Side-chain substitutions in a minibinder against cytidine deaminase

The target is a cytidine deaminase from the Terrabacteria group.

Target sequence: MTNLEHALLARKRAYAPYSKFLVGASIELKDGTHIYGANIENGSYGLSNCAERSALFSLLSQGYNKEDIISITIVGDTKNPISPCGACRQVMYELVPKNAKIYLSNLNGETKELTTSELLPYGFDLDEDSL

Starting binder sequence: RLLHLSLRQIHDIFRDLAYSIMYYVFREQDYDEAERLLREFTDLAREVAENYDGPYVQFLLAEAYEFAAERAFDIEMLKYQ

This is the structural model for those sequences.
Amino acid sequence: MTNLEHALLARKRAYAPYSKFLVGASIELKDGTHIYGANIENGSYGLSNCAERSALFSLLSQGYNKEDIISITIVGDTKNPISPCGACRQVMYELVPKNAKIYLSNLNGETKELTTSELLPYGFDLDEDSL
Amino acid sequence: RLLHLSLRQIHDIFRDLAYSIMYYVFREQDYDEAERLLREFTDLAREVAENYDGPYVQFLLAEAYEFAAERAFDIEMLKYQ
């Protein structure tokens, strides 16, 4: 299965009763394992959680090593390739290795390939920023 | 008008607007419409702050203000990428 096919399977797991907007994410590990995430909405709308955070949080809480991440693929039904919000970009900046690939896709065959630095060029890094 | 609405009804209005804003920011990627809805959202927050009081109202407003700040940042970031 391709990375996009994994992300599309993950997208089916979305809980989005308020918007009906389904997003899937799949994290590819060095050993070929895929960790799925989907967006999870909440009636308290500020508690909604994006697919990419769902996948990353699950990966770490299941005991996988973030240094084993080689790619993350995110897919949704969007006009242009899906674009993560600022909060999700910062979470990916901290957790996704700098050499890993980020794939942003829509359902129309359009895919954009990035790194975390390209997605959030001036990301916040607590280990390097003592301000 | 928000007069005579329960706090639950007001929260439901915020929730529906919030999900509409997220739809236009992230699915349609229509930042003009998202900004227009965000203004409606912040106007609602101001009206609630002027006409309602109590600890639950403060909790509801805190949620609304945090959401609005995050979406305003997202819209500005995404418009210029």

All structures and binding outcomes here are computed predictions, not laboratory measurements.

1. We begin with two binder substitutions, Phe41 to Leu in helix 2 and Gln81 to Ile at the C-terminus. Phe41 rests against target Tyr45, and Gln81 hydrogen-bonds to target Ser83 and Arg89. The pair is predicted to be a setback, so the starting design stays. The variant cannot be placed reliably on the target, and neither change can be singled out.

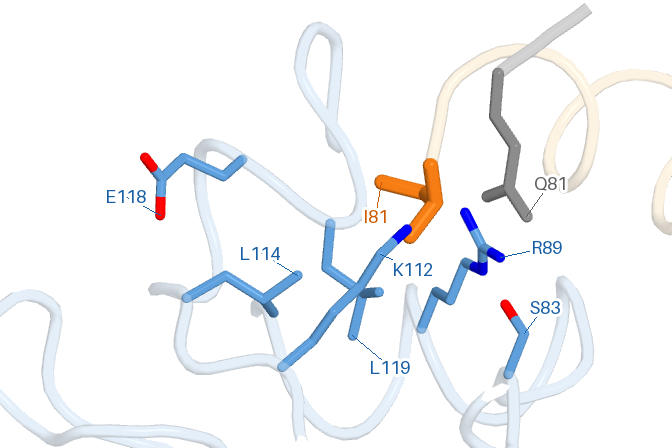
Gln81 to Ile, with the old side chain gray, the new one orange, and target residues including Ser83 and Arg89 blue. Only one of the repeated predictions is pictured each time, with dashes for its possible hydrogen bonds; only those that persist from model to model count as bonds in the text.

2. Ala45 to Arg changes a helix 2 residue with no lasting target contact. The variant is predicted to bind more strongly and becomes the best design so far. The arginine makes no lasting contact either, so the contacts do not explain the gain.

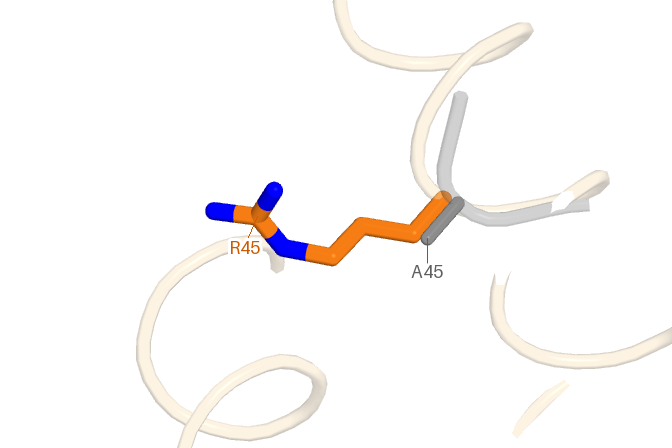
Ala45 to Arg, with no target residue close enough to show.

3. Met77 to Ile replaces a helix 3 side chain lying against target Gly86 and Arg89. The predicted binding verdict is unfavorable, and methionine stays. Isoleucine keeps Arg89 but loses Gly86, while binder Leu78 settles against target Ser83. The longer, unbranched methionine probably follows this surface better.

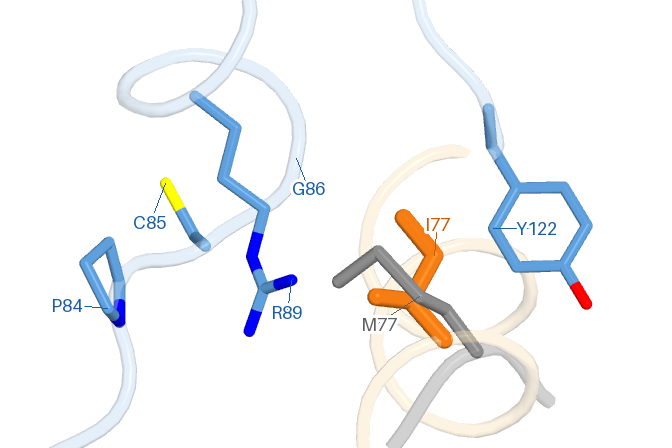
Met77 to Ile beside target Cys85, Gly86 and Arg89.

4. Tyr19 to Val alters helix 1, where the tyrosine touches target Tyr18, Glu41 and Tyr45 and hydrogen-bonds to target Ser48 and the Asn42 backbone. Against the best design so far, the computed outcome is negative for binding, and tyrosine stays. Valine reaches only target Tyr18 and Ser19. Losing both the ring's reach and the hydroxyl's hydrogen bonds is the likely cost.

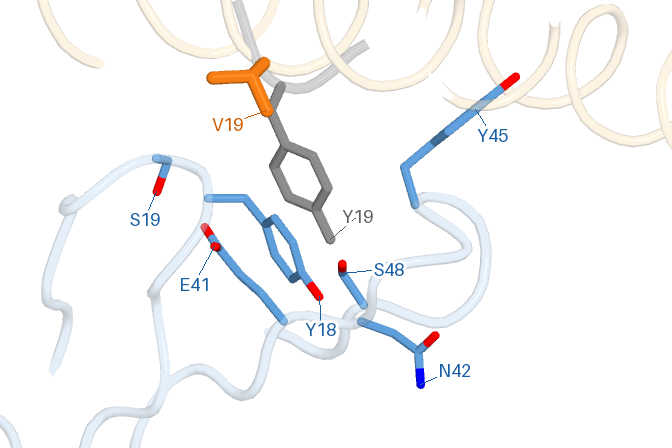
Tyr19 to Val among target Tyr18, Ser19, Glu41, Asn42, Tyr45 and Ser48.

5. Tyr23 to Val and Tyr24 to Glu come together in helix 1. Tyr23 grazes target Ser19 and Phe21, while Tyr24 has no regular target partner. The pair is predicted to be an improvement and is carried forward. Val23 sits against target Ser19, Glu24 stays off the interface, and binder Arg27 loses contacts with target Asp77. A compact side chain may fit this target loop better, but the two effects cannot be separated.

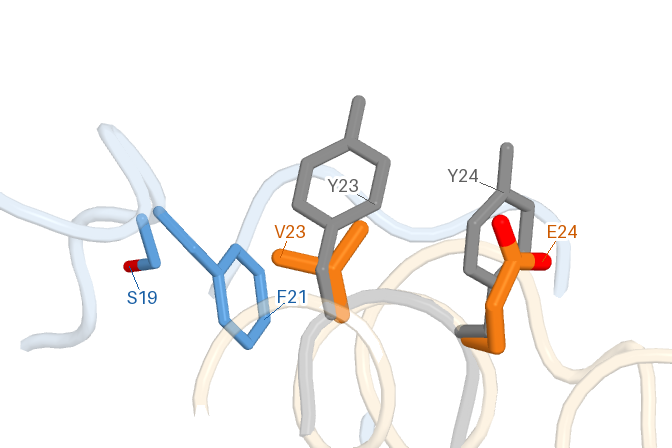
Tyr23 to Val and Tyr24 to Glu, with target Ser19 and Phe21.

6. Ser20 to Ala removes a hydroxyl from a helix 1 residue that does not engage the target. The variant is expected to bind about as strongly as the best design so far and is not kept. Alanine also finds no partner, suggesting the hydroxyl matters little.

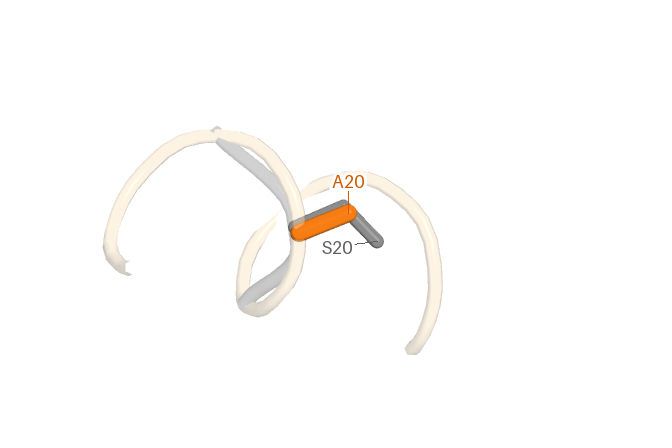
Ser20 to Ala, with no target residue near enough to draw.

7. Glu28 to Asp in helix 1 and Leu37 to Val in helix 2 shorten two side chains without stable target contacts. The predicted binding verdict is neutral, and neither is retained. Asp28 brushes target Lys79, apparently too lightly to matter, and Val37 gains no contact.

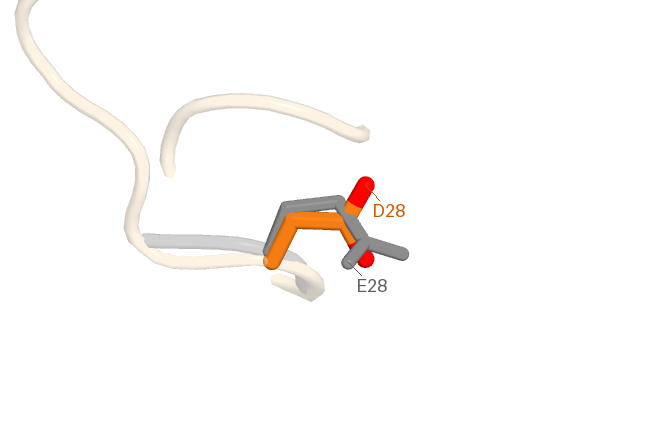
Glu28 to Asp, with no target residue in drawing range.

8. This round combines Tyr19 to His in helix 1 with Asp74 to Ser in helix 3. Tyr19 makes the contacts described in round 4, while Asp74 touches target Cys85 and hydrogen-bonds to the Gly86 backbone. The computed outcome is strongly negative for binding, and both are dropped. No dependable bound arrangement emerges. Shorter side chains may disrupt both hydrogen-bonding sites at once, though each one's share is unknown.

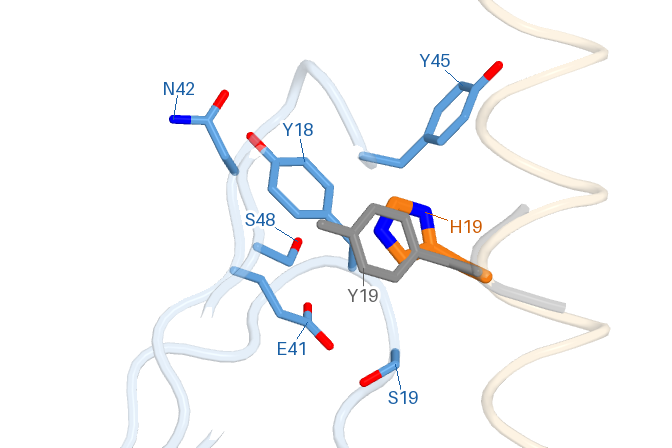
Tyr19 to His, with target Tyr18, Glu41, Asn42, Tyr45 and Ser48.

9. Arg1 to Gly at the N-terminus and Thr42 to Asn in helix 2 change residues outside the interface. The pair is predicted to be a wash and is set aside. Neither new residue engages the target, which may be why so little changes.

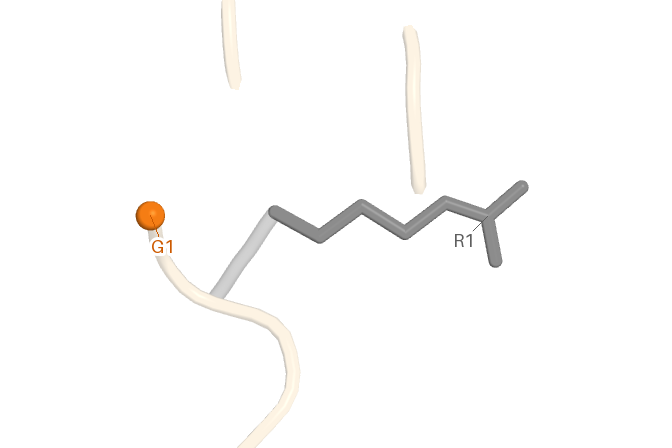
Arg1 to Gly, with no target residue nearby to show.

10. His4 to Gln falls in the N-terminal loop, where the histidine has no consistent target contact. The variant is predicted to bind about as strongly, so histidine stays. Glutamine likewise goes unpartnered, suggesting this position contributes little.

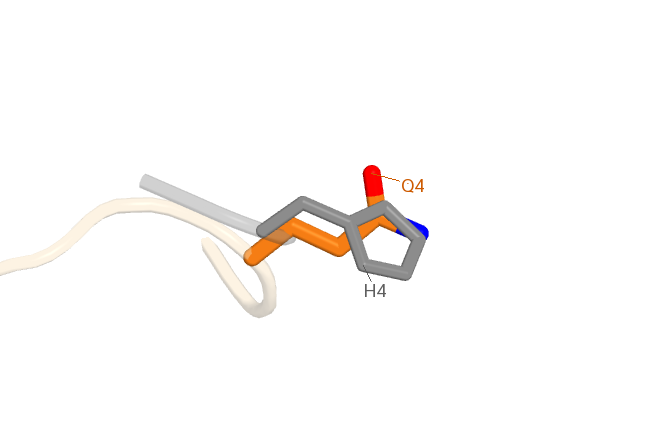
His4 to Gln, with the target too distant to draw.

11. Phe14 to Val in helix 1 accompanies Leu60 to Arg in helix 3. Phe14 leans on target Tyr45, while Leu60 has no lasting contact. The modelled binding verdict is neutral, and neither is adopted. Val14 still touches Tyr45, Arg60 hydrogen-bonds to target Ser44, and binder His11 bonds to the backbone of target Gly43. Both changes may be harmless, or a gain may offset a loss.

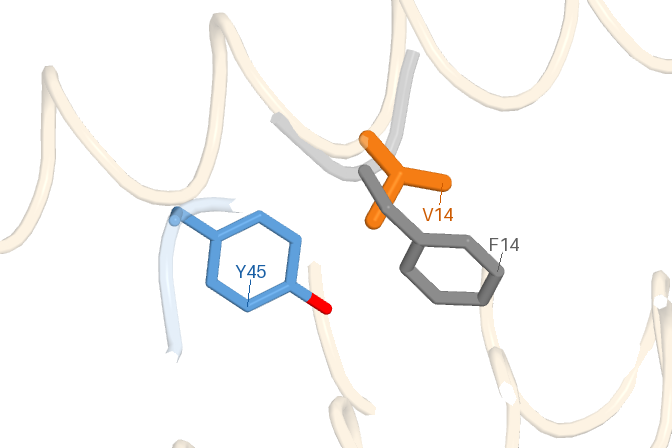
Phe14 to Val beside target Tyr45.

12. Next come Arg27 to Tyr in helix 1 and Glu63 to Phe in helix 3. Arg27 lies against target Phe21. Glu63 touches target Tyr45 and hydrogen-bonds to target Ser44 and the Gly46 backbone. Against the best design so far, computed binding is far worse, and both are discarded. Tyr27 meets target Phe21 and Thr78, and Phe63 meets target Ser44, Gly46 and Leu47. Phenylalanine cannot replace the carboxylate's hydrogen bonds, a plausible cause, although Tyr27 may contribute.

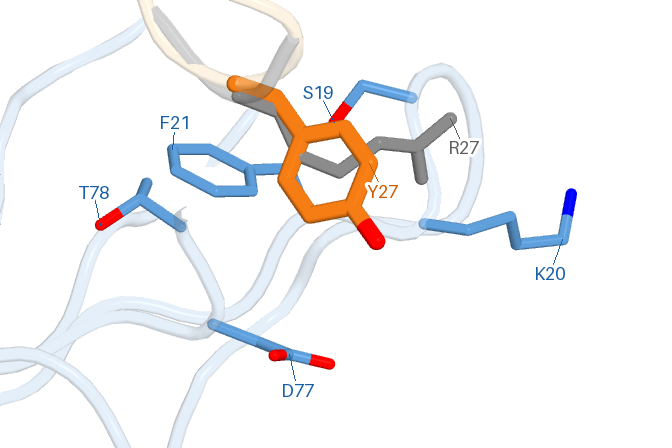
Arg27 to Tyr near target Phe21, Asp77 and Thr78.

13. His11 to Arg replaces a helix 1 residue resting on target Ser44. The substitution is expected to be a wash and is not kept. Arginine holds no stable target contact, and binder Arg15 slips off target Tyr45, so both lost contacts appear dispensable.

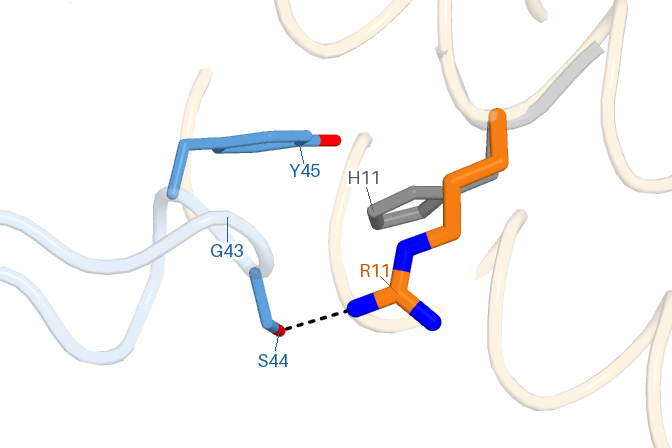
His11 to Arg, with target Gly43, Ser44 and Tyr45.

14. Ala64 to Val and Phe67 to Arg both sit in helix 3. The Ala64 backbone hydrogen-bonds to target Tyr45, and Phe67 presses against that same tyrosine. The variant is predicted to bind less strongly and is dropped. Val64 loses its contact, while Arg67 touches target Tyr45 and Gly46. Tyr45 gains binder Met22 and Arg71 as partners but loses Phe14, Arg15 and Phe41. Added bulk, added charge or both may rearrange its largely hydrophobic pocket.

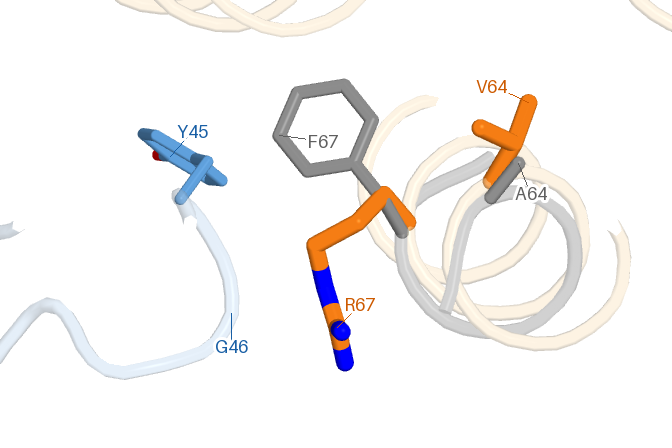
Ala64 to Val and Phe67 to Arg, with target Tyr45 and Gly46.

15. Ala68 to Ser adds a hydroxyl at a helix 3 position without a regular target partner. The predicted binding verdict is neutral, and alanine stays. Serine finds no partner either. Binder Glu63 gains contacts with target Tyr45 and Gly46 while binder Arg15 loses Tyr45, apparently with little net effect.

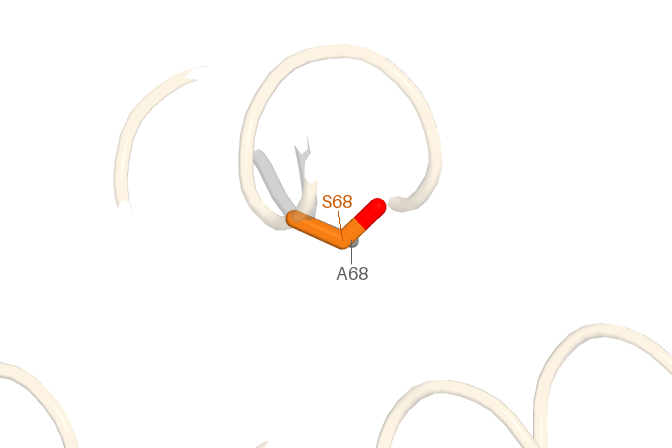
Ala68 to Ser, with no target residue close enough to appear.

16. Phe73 to Thr and Asp74 to Leu change neighbors in helix 3. Phe73 covers target Gly86, while Asp74 bonds to that glycine's backbone and touches target Cys85. The computed outcome is strongly negative for binding, and neither is kept. Thr73 loses contact, Leu74 retains only Cys85, and binder Met77 also leaves Gly86. New contacts from binder Phe26 to target Phe21 and Ser83 do not compensate. The pair probably suffers from releasing Gly86.

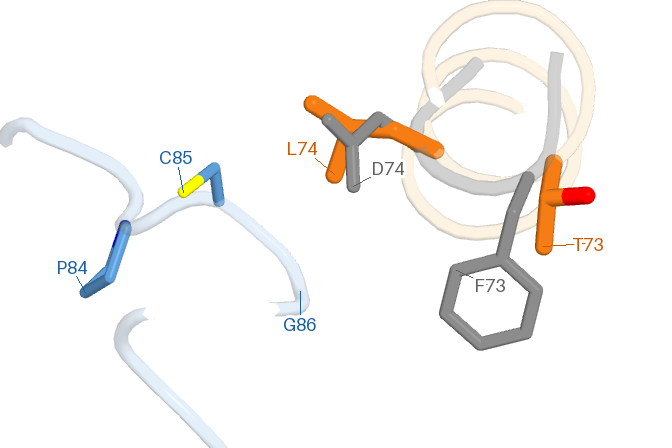
Phe73 to Thr and Asp74 to Leu beside target Pro84, Cys85 and Gly86.

17. Phe26 to Ile replaces a helix 1 ring that rests on target Cys85. The substitution is predicted to be a setback, so phenylalanine stays. Isoleucine touches target Phe21 and Ile82 as well as Cys85, but hydrogen bonds from binder Tyr19 to target Ser48 and binder Gln81 to target Ser83 disappear. The branched side chain may shift how the binder sits, outweighing its extra contacts.

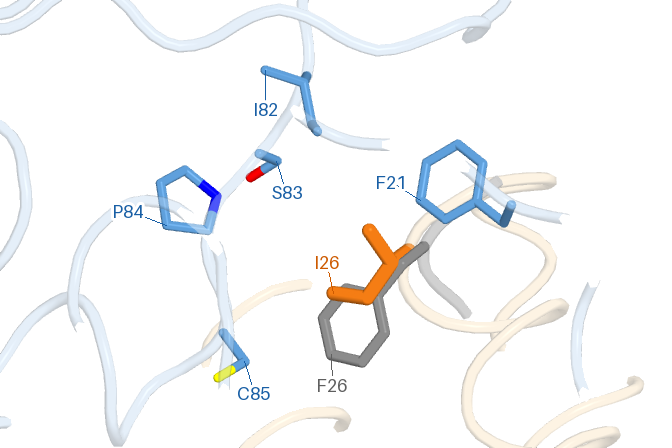
Phe26 to Ile near target Phe21, Ile82 and Cys85.

18. Leu78 to Thr changes a helix 3 residue that skims target Ser83, Pro84 and Arg89. The variant is expected to bind less strongly, and leucine stays. Threonine grazes only Ser83, and binder Gln81 loses its hydrogen bonds to target Ser83 and Arg89. Leucine may help position the binder's C-terminus.

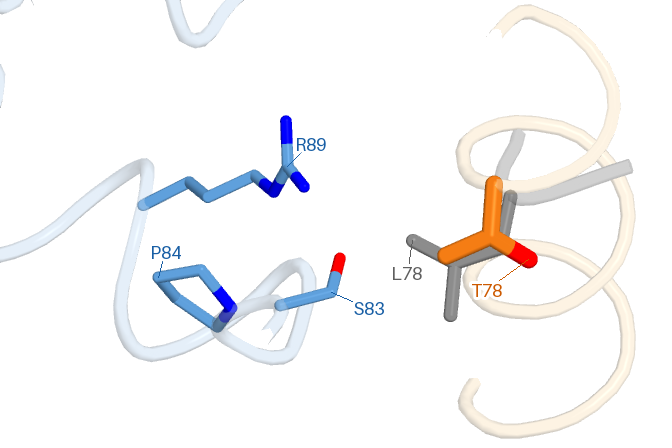
Leu78 to Thr, with target Ser83, Pro84 and Arg89.

The best design overall comes from round 5 and carries Ala45 to Arg, Tyr23 to Val and Tyr24 to Glu. It is predicted to bind far better than the start, with a confidently modelled interface.

Final binder sequence: RLLHLSLRQIHDIFRDLAYSIMVEVFREQDYDEAERLLREFTDLRREVAENYDGPYVQFLLAEAYEFAAERAFDIEMLKYQ

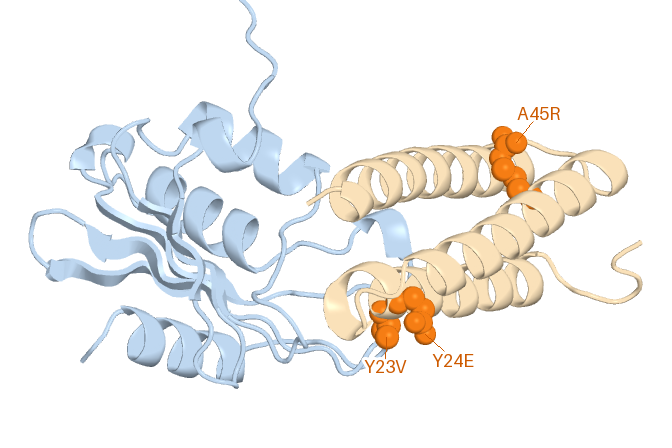
The final complex, with the target pale blue, the binder pale orange, and side chains that differ from the start as orange spheres.

The predictions favor a binder that holds two patches of this target. Around target Tyr45, they favor a largely hydrophobic pocket of binder Phe14, Ala18, Phe41, Ala64 and Phe67, with hydrogen bonds from a tyrosine at position 19 and a glutamate at 63. Along target Ser83 to Arg89, they favor aromatic rings at binder positions 26 and 73, a hydrogen-bond acceptor like aspartate at 74, flexible methionine at 77, leucine at 78 and polar glutamine at 81. The evidence is clearest for positions 19, 26, 77 and 78, each changed alone. The rest relies on paired substitutions or modelled contacts.

The predictions also favor keeping binder Arg45 and the Val23 and Glu24 pair, although only Val23 steadily touches the target. They disfavor putting beta-branched residues at those four clearest positions, trading hydrogen-bonding side chains for hydrophobic ones, and adding bulk and charge together at binder positions 64 and 67.